# Tuning a minibinder for an ABC transporter substrate-binding protein

The target is an ABC transporter substrate-binding protein from *Corynebacterium belfantii*, possibly a single domain of it.

Target sequence: MRDDLKTRGEKVPAEQRPSAYVGGFLSKGHTGSRGTHGAYPPLAAIGANNVAAPAGNKAVTVDIEDLVNWNPDVVFLTASNMNMIRDDVAARPQLYDEVAAFHNGKLYSQLPYNFYGANSEIAIADAYYAGTVLAPEAFSDIDPVKKFDEITELFLGKKLYADFEAAGLTFGKVEL

Starting binder: GKGMQEYIMSMIKIALIYLDARGRNPEARAEARELRRRLRRLEDDPDADVDFELADRAAYLVERIEANL

Predicted structure:
């Protein structure tokens, strides 16, 4: 699966790749959309242009000025922190409107990737979903829900998307 | 804070989904019962202090289940 993700991601020339950002990571307990990860594995797996790469290989809280200056085309948001994300955006509506992805509604939820250890199946599934958003032609045959069920059946012996959905953890476009 | 609680509850829910997928394993069932008790306490006391030990335990259980396929 990781080789497949890499091969598909390479179909988009580097200069044509949209810029991407992941928000909702926790750092020091006070992070909404400004909590990010510069080496976020789902984005790395498809060779995506992660604007937070300068922030390094750990969950960090960035200044809103960094996010505005980076101005990502697409934002992924962890489903596990959606209330904190909504509160953060609601507190700073004018600043977030300056960020293209927020202004244009290019916000997409991902399943939570835990930062204590690798959830290989979650990271792989999130990478396929990110691919369908960032490189739709290269991932045109991928249904993210069906792929998640394929992955969880392979790794855990059971299709689990319905269980995640019942827990409020879904892929999809986010309305703030 | 509120966002850390939301994260911890999400991690516990994922751990429970994974434990239940292991079905008849008695150790997995015992862990699931314990995590359900702790999740219920968090739901009943939303002002509780952040429990980093619980977050670490949930993450550990998910990792162990994945490794023991």
């Amino acid at each position: 699966m990781r080789d497949d993700l890499k091969t598909r991601g390479e179909k988009v020339p580097a200069e044509q790749r949209p810029s991407a950002y992941v928000g909702g990571f926790l750092s020091k307990g006070h992070t909404g959309s400004r909590g990010t990860h510069g080496a976020y594995p789902p984005l790395a797996a498809i060779g995506a242009n992660n604007v937070a790469a300068p922030a390094g290989n750990k969950a960090v809280t960035v200044d809103i000025e960094d996010l505005v200056n980076w101005n990502p085309d697409v934002v992924f948001l962890t489903a596990s922190n959606m209330n904190m994300i909504r509160d953060d955006v609601a507190a700073r509506p004018q600043l977030y409107d300056e960020v293209a992805a927020f202004h244009n509604g290019k916000l997409y939820s991902q399943l939570p990737y835990n930062f204590y250890g690798a959830n290989s199946e979650i990271a792989i599934a999130d990478a396929y979903y990110a691919g369908t958003v960032l490189a739709p032609e290269a991932f045109s045959d991928i249904d993210p829900v069906k792929k998640f069920d394929e992955i969880t059946e392979l790794f855990l012996g059971k299709k689990l998307y319905a269980d995640f959905e019942a827990a409020g953890l879904t892929f999809g476009k986010v309305e703030l | 804070g509120k966002g850390m609680q939301e994260y911890i509850m999400s991690m516990i829910k994922i751990a429970l989904i994974y434990l239940d997928a292991r079905g008849r394993n008695p150790e997995a069932r015992a862990e699931a019962r314990e995590l359900r008790r702790r999740l219920r306490r968090l739901e009943d006391d939303p002002d509780a202090d952040v429990d980093f030990e619980l977050a670490d335990r949930a993450a550990y259980l998910v990792e162990r289940i994945e490794a023991n396929l």

Every structure and outcome here comes from prediction rather than measurement.

## Candidate 1

Does the binder lose or gain predicted affinity with Glu6 to Met and Ser10 to Ala?

It loses affinity against the template, the best design so far. In the binder's first helix, Glu6 hydrogen-bonds to the backbone of target Met82 and Asn83, while Ser10 rests against target Ser80. Both replacements only graze this patch, probably for want of polar groups.

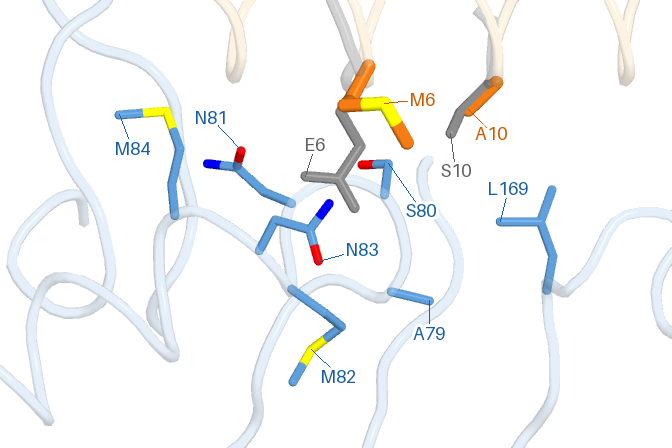
Glu6 to Met and Ser10 to Ala near target Ser80 and Asn83, with old side chains gray, new ones orange and target residues blue. Dashes in these pictures mark polar contacts in a single prediction; the text counts only contacts that most of the models share.

## Candidate 2

Do Met4 to Tyr, Ile17 to Lys and Ala21 to Val hurt predicted binding?

Yes, badly, and no reliable complex emerges. These first-helix positions originally meet target Leu26, the Leu160/Asp163/Phe164 patch and Lys158, respectively. Putting lysine's charge against a largely greasy patch is one plausible cause.

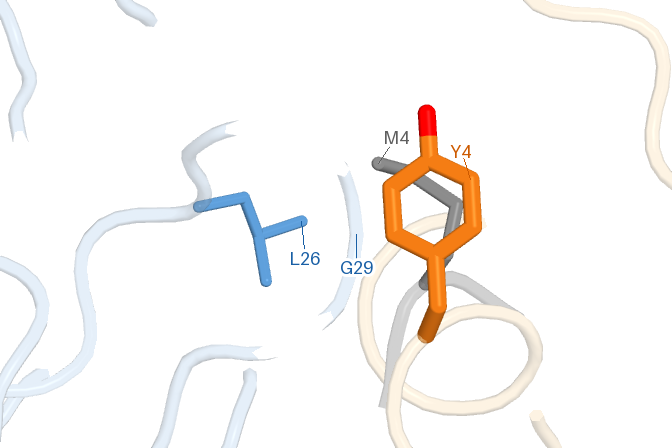
Met4 to Tyr, superimposed on the template beside target Leu26 and Gly29.

## Candidate 3

Would Glu6 to Leu and Ala21 to Pro change how strongly the binder is expected to bind?

Yes, it binds far more weakly, with no dependable placement. Leucine cannot make Glu6's hydrogen bonds, and proline may distort the first helix beside target Lys158.

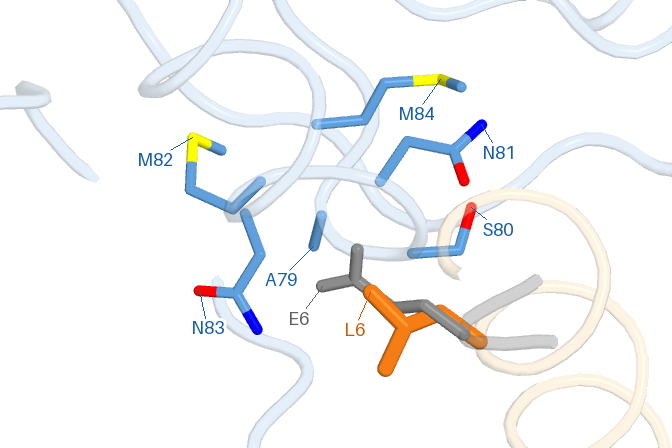
Glu6 to Leu, superimposed on the template near target Met82 and Asn83.

## Candidate 4

With Ile14 to Val and Ala59 to Pro, is the predicted binder stronger, weaker or unchanged?

Weaker. Ile14 nestles among target Pro112, Phe164 and Leu169, whereas the shorter valine keeps only Phe164. Pro59 gives up a faint touch on target Asn114 and may strain the binder's third helix.

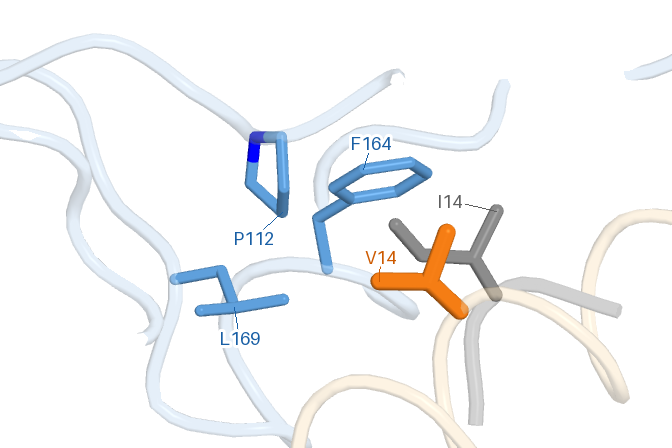
Ile14 to Val among target Pro112, Phe164 and Leu169.

## Candidate 5

Do Glu6 to Ile and Tyr18 to Asn damage modelled binding?

They do, severely, leaving the binder's position uncertain. Tyr18, in the first helix, lies against target Leu156, Leu160 and Phe164 and hydrogen-bonds to target Glu121. Asparagine seems too small and polar for that role, while isoleucine removes Glu6's hydrogen-bonding group.

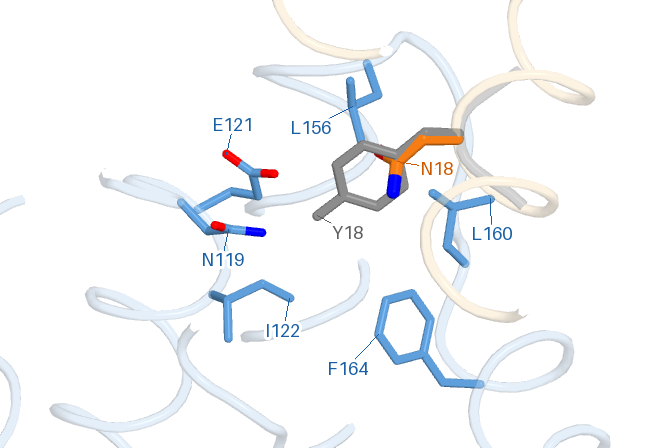
Tyr18 to Asn, superimposed on the template near target Glu121, Leu156 and Phe164.

## Candidate 6

What is the computed verdict on Ile17 to Val and Val62 to Thr?

Very unfavourable, with no trustworthy bound arrangement. Valine offers less surface to target Leu160 and Phe164, and threonine adds polarity where the third helix brushes target Asn119. These modest changes do not readily explain so large a loss.

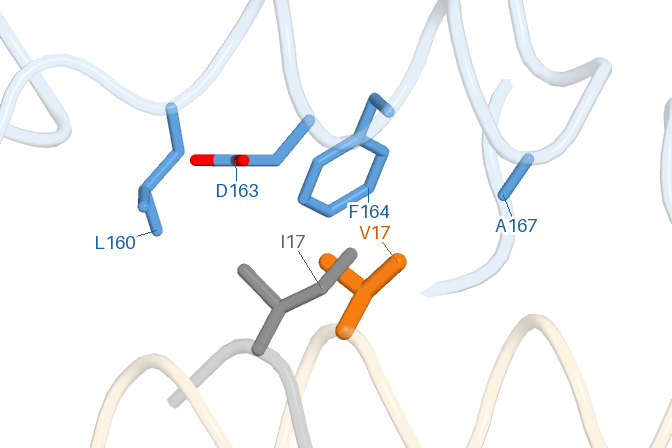
Ile17 to Val beside target Leu160, Asp163 and Phe164.

## Candidate 7

Is predicted affinity lost or gained with Tyr7 to Phe, Lys13 to His and Leu69 to Phe?

It is lost. Phe7 keeps target Leu26 and adds Asn81 and Phe115, and His13 still meets target Ala167. However, the binder's last residue leaves target Phe155 and Leu156, and binder Glu66 loses a hydrogen bond to target Ser120. Those losses may outweigh the gains.

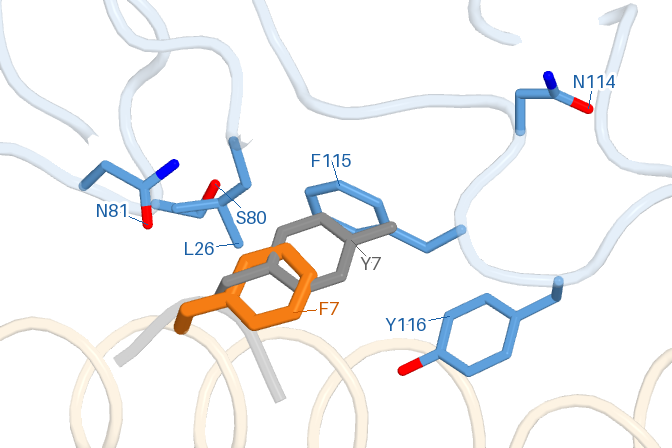
Tyr7 to Phe near target Leu26, Asn81 and Phe115.

## Candidate 8

Do Met4 to Arg and Glu63 to Arg harm expected binding?

No, they help, and this becomes the template. Arg4 trades contact with target Leu26 for light touches on Gly29, His30 and Met84, while binder Phe52 takes up Leu26. In the third helix, Arg63 reaches target Gly117, where glutamate had no lasting contact. Either replacement could be responsible.

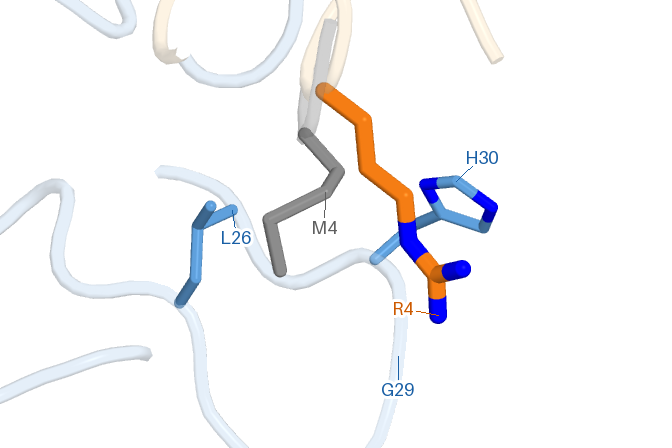
Met4 to Arg near target Leu26, Gly29 and His30.

## Candidate 9

Would Leu19 to Tyr and Glu31 to Asp make any difference to predicted binding?

Yes, it grows stronger, and both are carried forward. Neither position, in the first and second helices respectively, holds a contact with the target before or after. Binder Ala21 gains target Leu160 while Arg63 loses target Gly117, but the contacts leave the improvement unexplained.

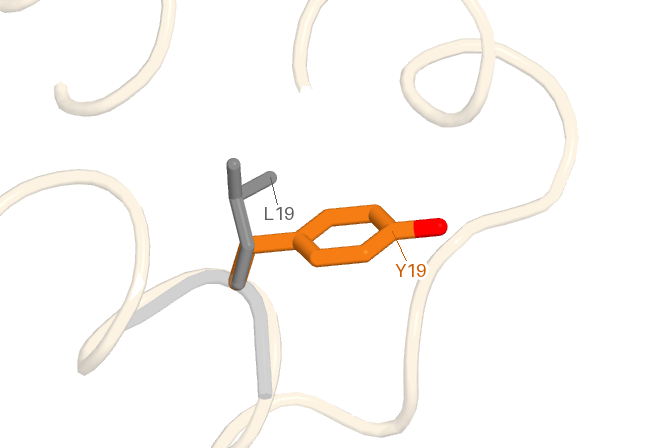
Leu19 to Tyr, with no target residue close enough to draw.

## Candidate 10

Do Lys2 to Ile, Glu6 to Pro and Phe52 to Met give a stronger, weaker or unchanged binder in the model?

A much weaker one, lacking a credible binding position. In the template, Lys2 and Phe52 only skim target Asn83 and Leu26. Proline is the likelier culprit, since it removes Glu6's hydrogen-bonding side chain and can disturb the helix.

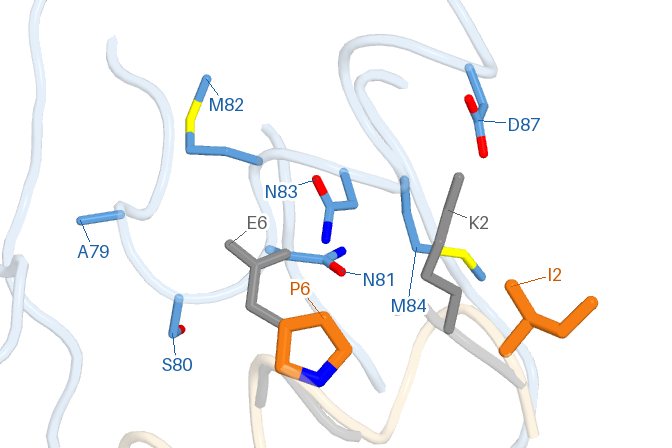
Glu6 to Pro and Lys2 to Ile, superimposed on the template near target Asn83 and Asp87.

## Candidate 11

Is predicted binding impaired by Ile17 to Asn and Leu69 to Pro?

It is, heavily, and no clear complex forms. Leu69 by now only brushes target Phe155, so suspicion falls on position 17. As with lysine and valine, isoleucine's hydrophobic fit against target Leu160 and Phe164 is probably missed.

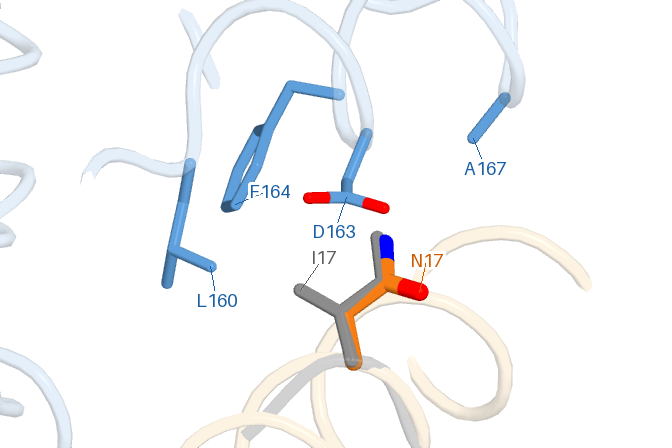
Ile17 to Asn, superimposed on the template beside target Leu160 and Phe164.

## Candidate 12

How do the predictions judge Lys2 to Asn and Gly3 to Trp?

Very unfavourably, with the placement left in doubt. At the start of the first helix, Lys2 grazes target Asn83, and Gly3 sits close to target Ser80, Asn81 and Met84. Tryptophan may not fit where there was no side chain.

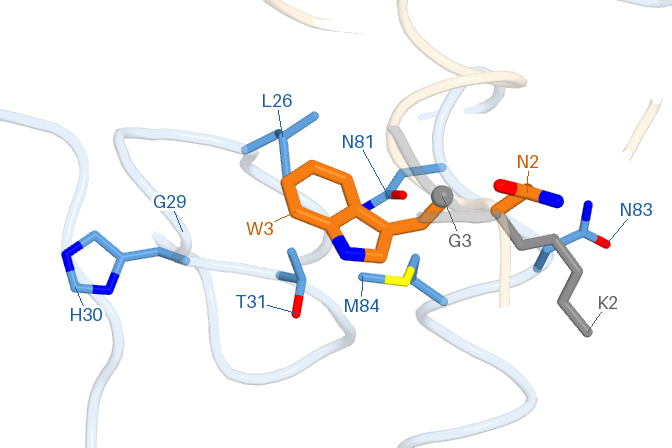
Gly3 to Trp and Lys2 to Asn, superimposed on the template near target Asn81, Asn83 and Met84.

## Candidate 13

Do Ala21 to Asp and Ala59 to His lower or raise computed affinity?

They lower it sharply, yielding no convincing complex. Ala21 tucks against target Lys158 and Leu160, a spot that may have little room for aspartate, valine or proline. Histidine also adds bulk near target Asn114, so the cause is unsettled.

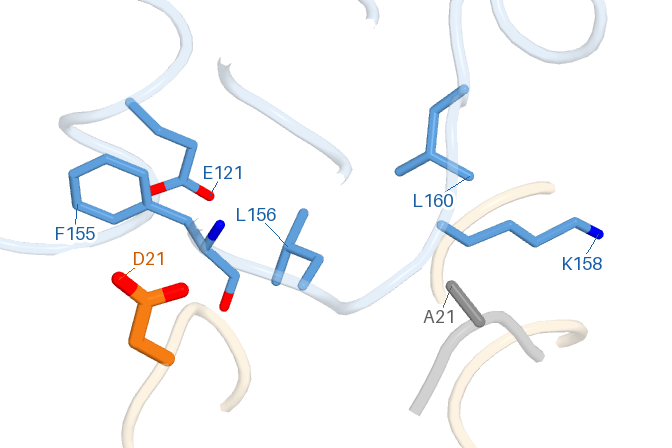
Ala21 to Asp, superimposed on the template near target Lys158 and Leu160.

## Candidate 14

Do Glu6 to Asn and Phe52 to His hurt modelled binding?

Yes. Asparagine is polar but shorter than glutamate, and apparently cannot reach the backbone of target Met82 and Asn83. It only skims target Ser80 and Asn83, while His52 loses a light touch on target Leu26.

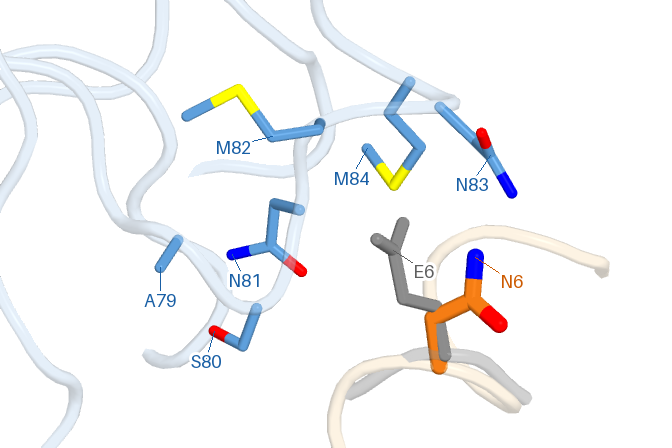
Glu6 to Asn near target Ser80, Met82 and Asn83.

## Candidate 15

Would Glu6 to Tyr, Ile14 to Val and Phe52 to Ile alter predicted binding?

Yes, it becomes far weaker. Tyr6 leans on target Ser80 and Asn83 without glutamate's hydrogen bonds, Val14 again misses target Pro112 and Leu169, and Ile52 leaves target Leu26. Binder Tyr7 also loses its backbone hydrogen bond to target Ser80. The losses probably add up.

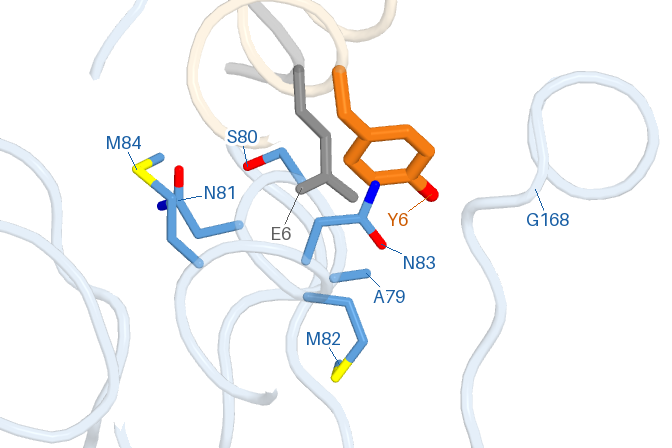
Glu6 to Tyr near target Ser80, Met82 and Asn83.

## Candidate 16

Stronger, weaker or no change: what is predicted for Lys2 to Pro and Glu66 to His?

Essentially no change, so the template stays. Pro2 grazes target Asn83 as lysine did. In the third helix, His66 turns a like-charge encounter with target Glu121 into a hydrogen bond, and bonds to the backbone of target Ala118 instead of Asn119. The contacts do not show why this brings no gain.

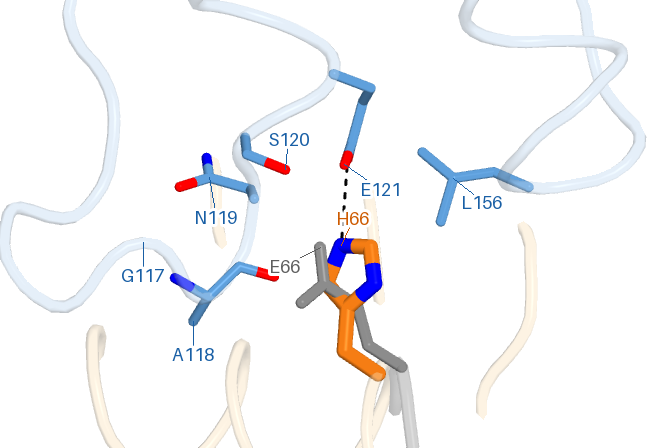
Glu66 to His near target Ala118, Asn119 and Glu121.

## Candidate 17

Does expected binding suffer with Glu6 to Asn and Arg22 to Val?

It does. Asn6 again lacks glutamate's hydrogen bonds to the target backbone. Further along the first helix, Arg22 lies against target Leu156, which the shorter valine scarcely reaches. Both losses may contribute.

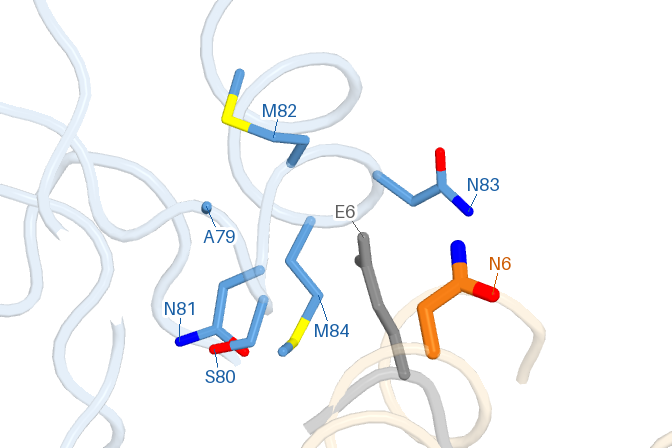
Glu6 to Asn beside target Ser80, Met82 and Asn83.

## Candidate 18

What verdict does the model give Ala48 to Phe, Ala59 to Glu and Glu66 to Tyr?

Favourable, and all three are kept. Glu59 lies against and hydrogen-bonds to target Tyr116, where alanine only brushed Asn114. Tyr66 removes the negative charge near target Glu121, rests on target Phe115 and Ala118, and hydrogen-bonds to Asn119. Phe48, in a loop, stays off the target. The third helix's closer fit probably explains the gain, though no replacement is isolated.

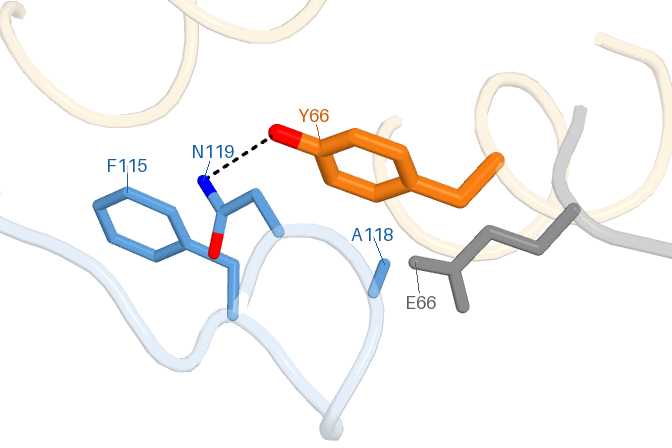
Glu66 to Tyr near target Phe115, Ala118 and Asn119, with the two binders superimposed.

## What does this target want from a binder?

The best design is Candidate 18, predicted to bind far better than the starting binder. It carries Arg4, Tyr19, Asp31, Phe48, Glu59, Arg63 and Tyr66.

Final sequence: GKGRQEYIMSMIKIALIYYDARGRNPEARADARELRRRLRRLEDDPDFDVDFELADRAEYLVRRIYANL

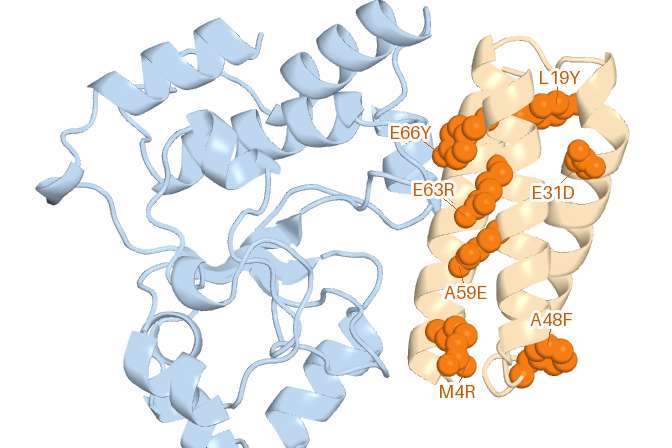
The whole final complex, with the target pale blue, the binder pale orange and side chains that differ from the start as orange spheres.

Replacements always come in groups here, so single-position preferences are inferences. The predictions favor a first helix with Glu6 reaching the backbone of target Met82 and Asn83, and with Ile14, Ile17 and Tyr18 covering the hydrophobic surface around target Phe164. Tyr18 also supplies a hydroxyl for target Glu121, while Gly3 and Ala21 seem best kept small.

On the third helix, they favor a hydrogen-bonding glutamate at 59 and an aromatic tyrosine at 66, facing the target loop from Phe115 to Asn119. The arginines at 4 and 63 end up against target His30 and Tyr116.

The predictions argue against replacing Glu6, shrinking Ile14, putting smaller or polar residues at 17 or 18, adding bulk at 3 or 21, and placing proline well inside the binding helices.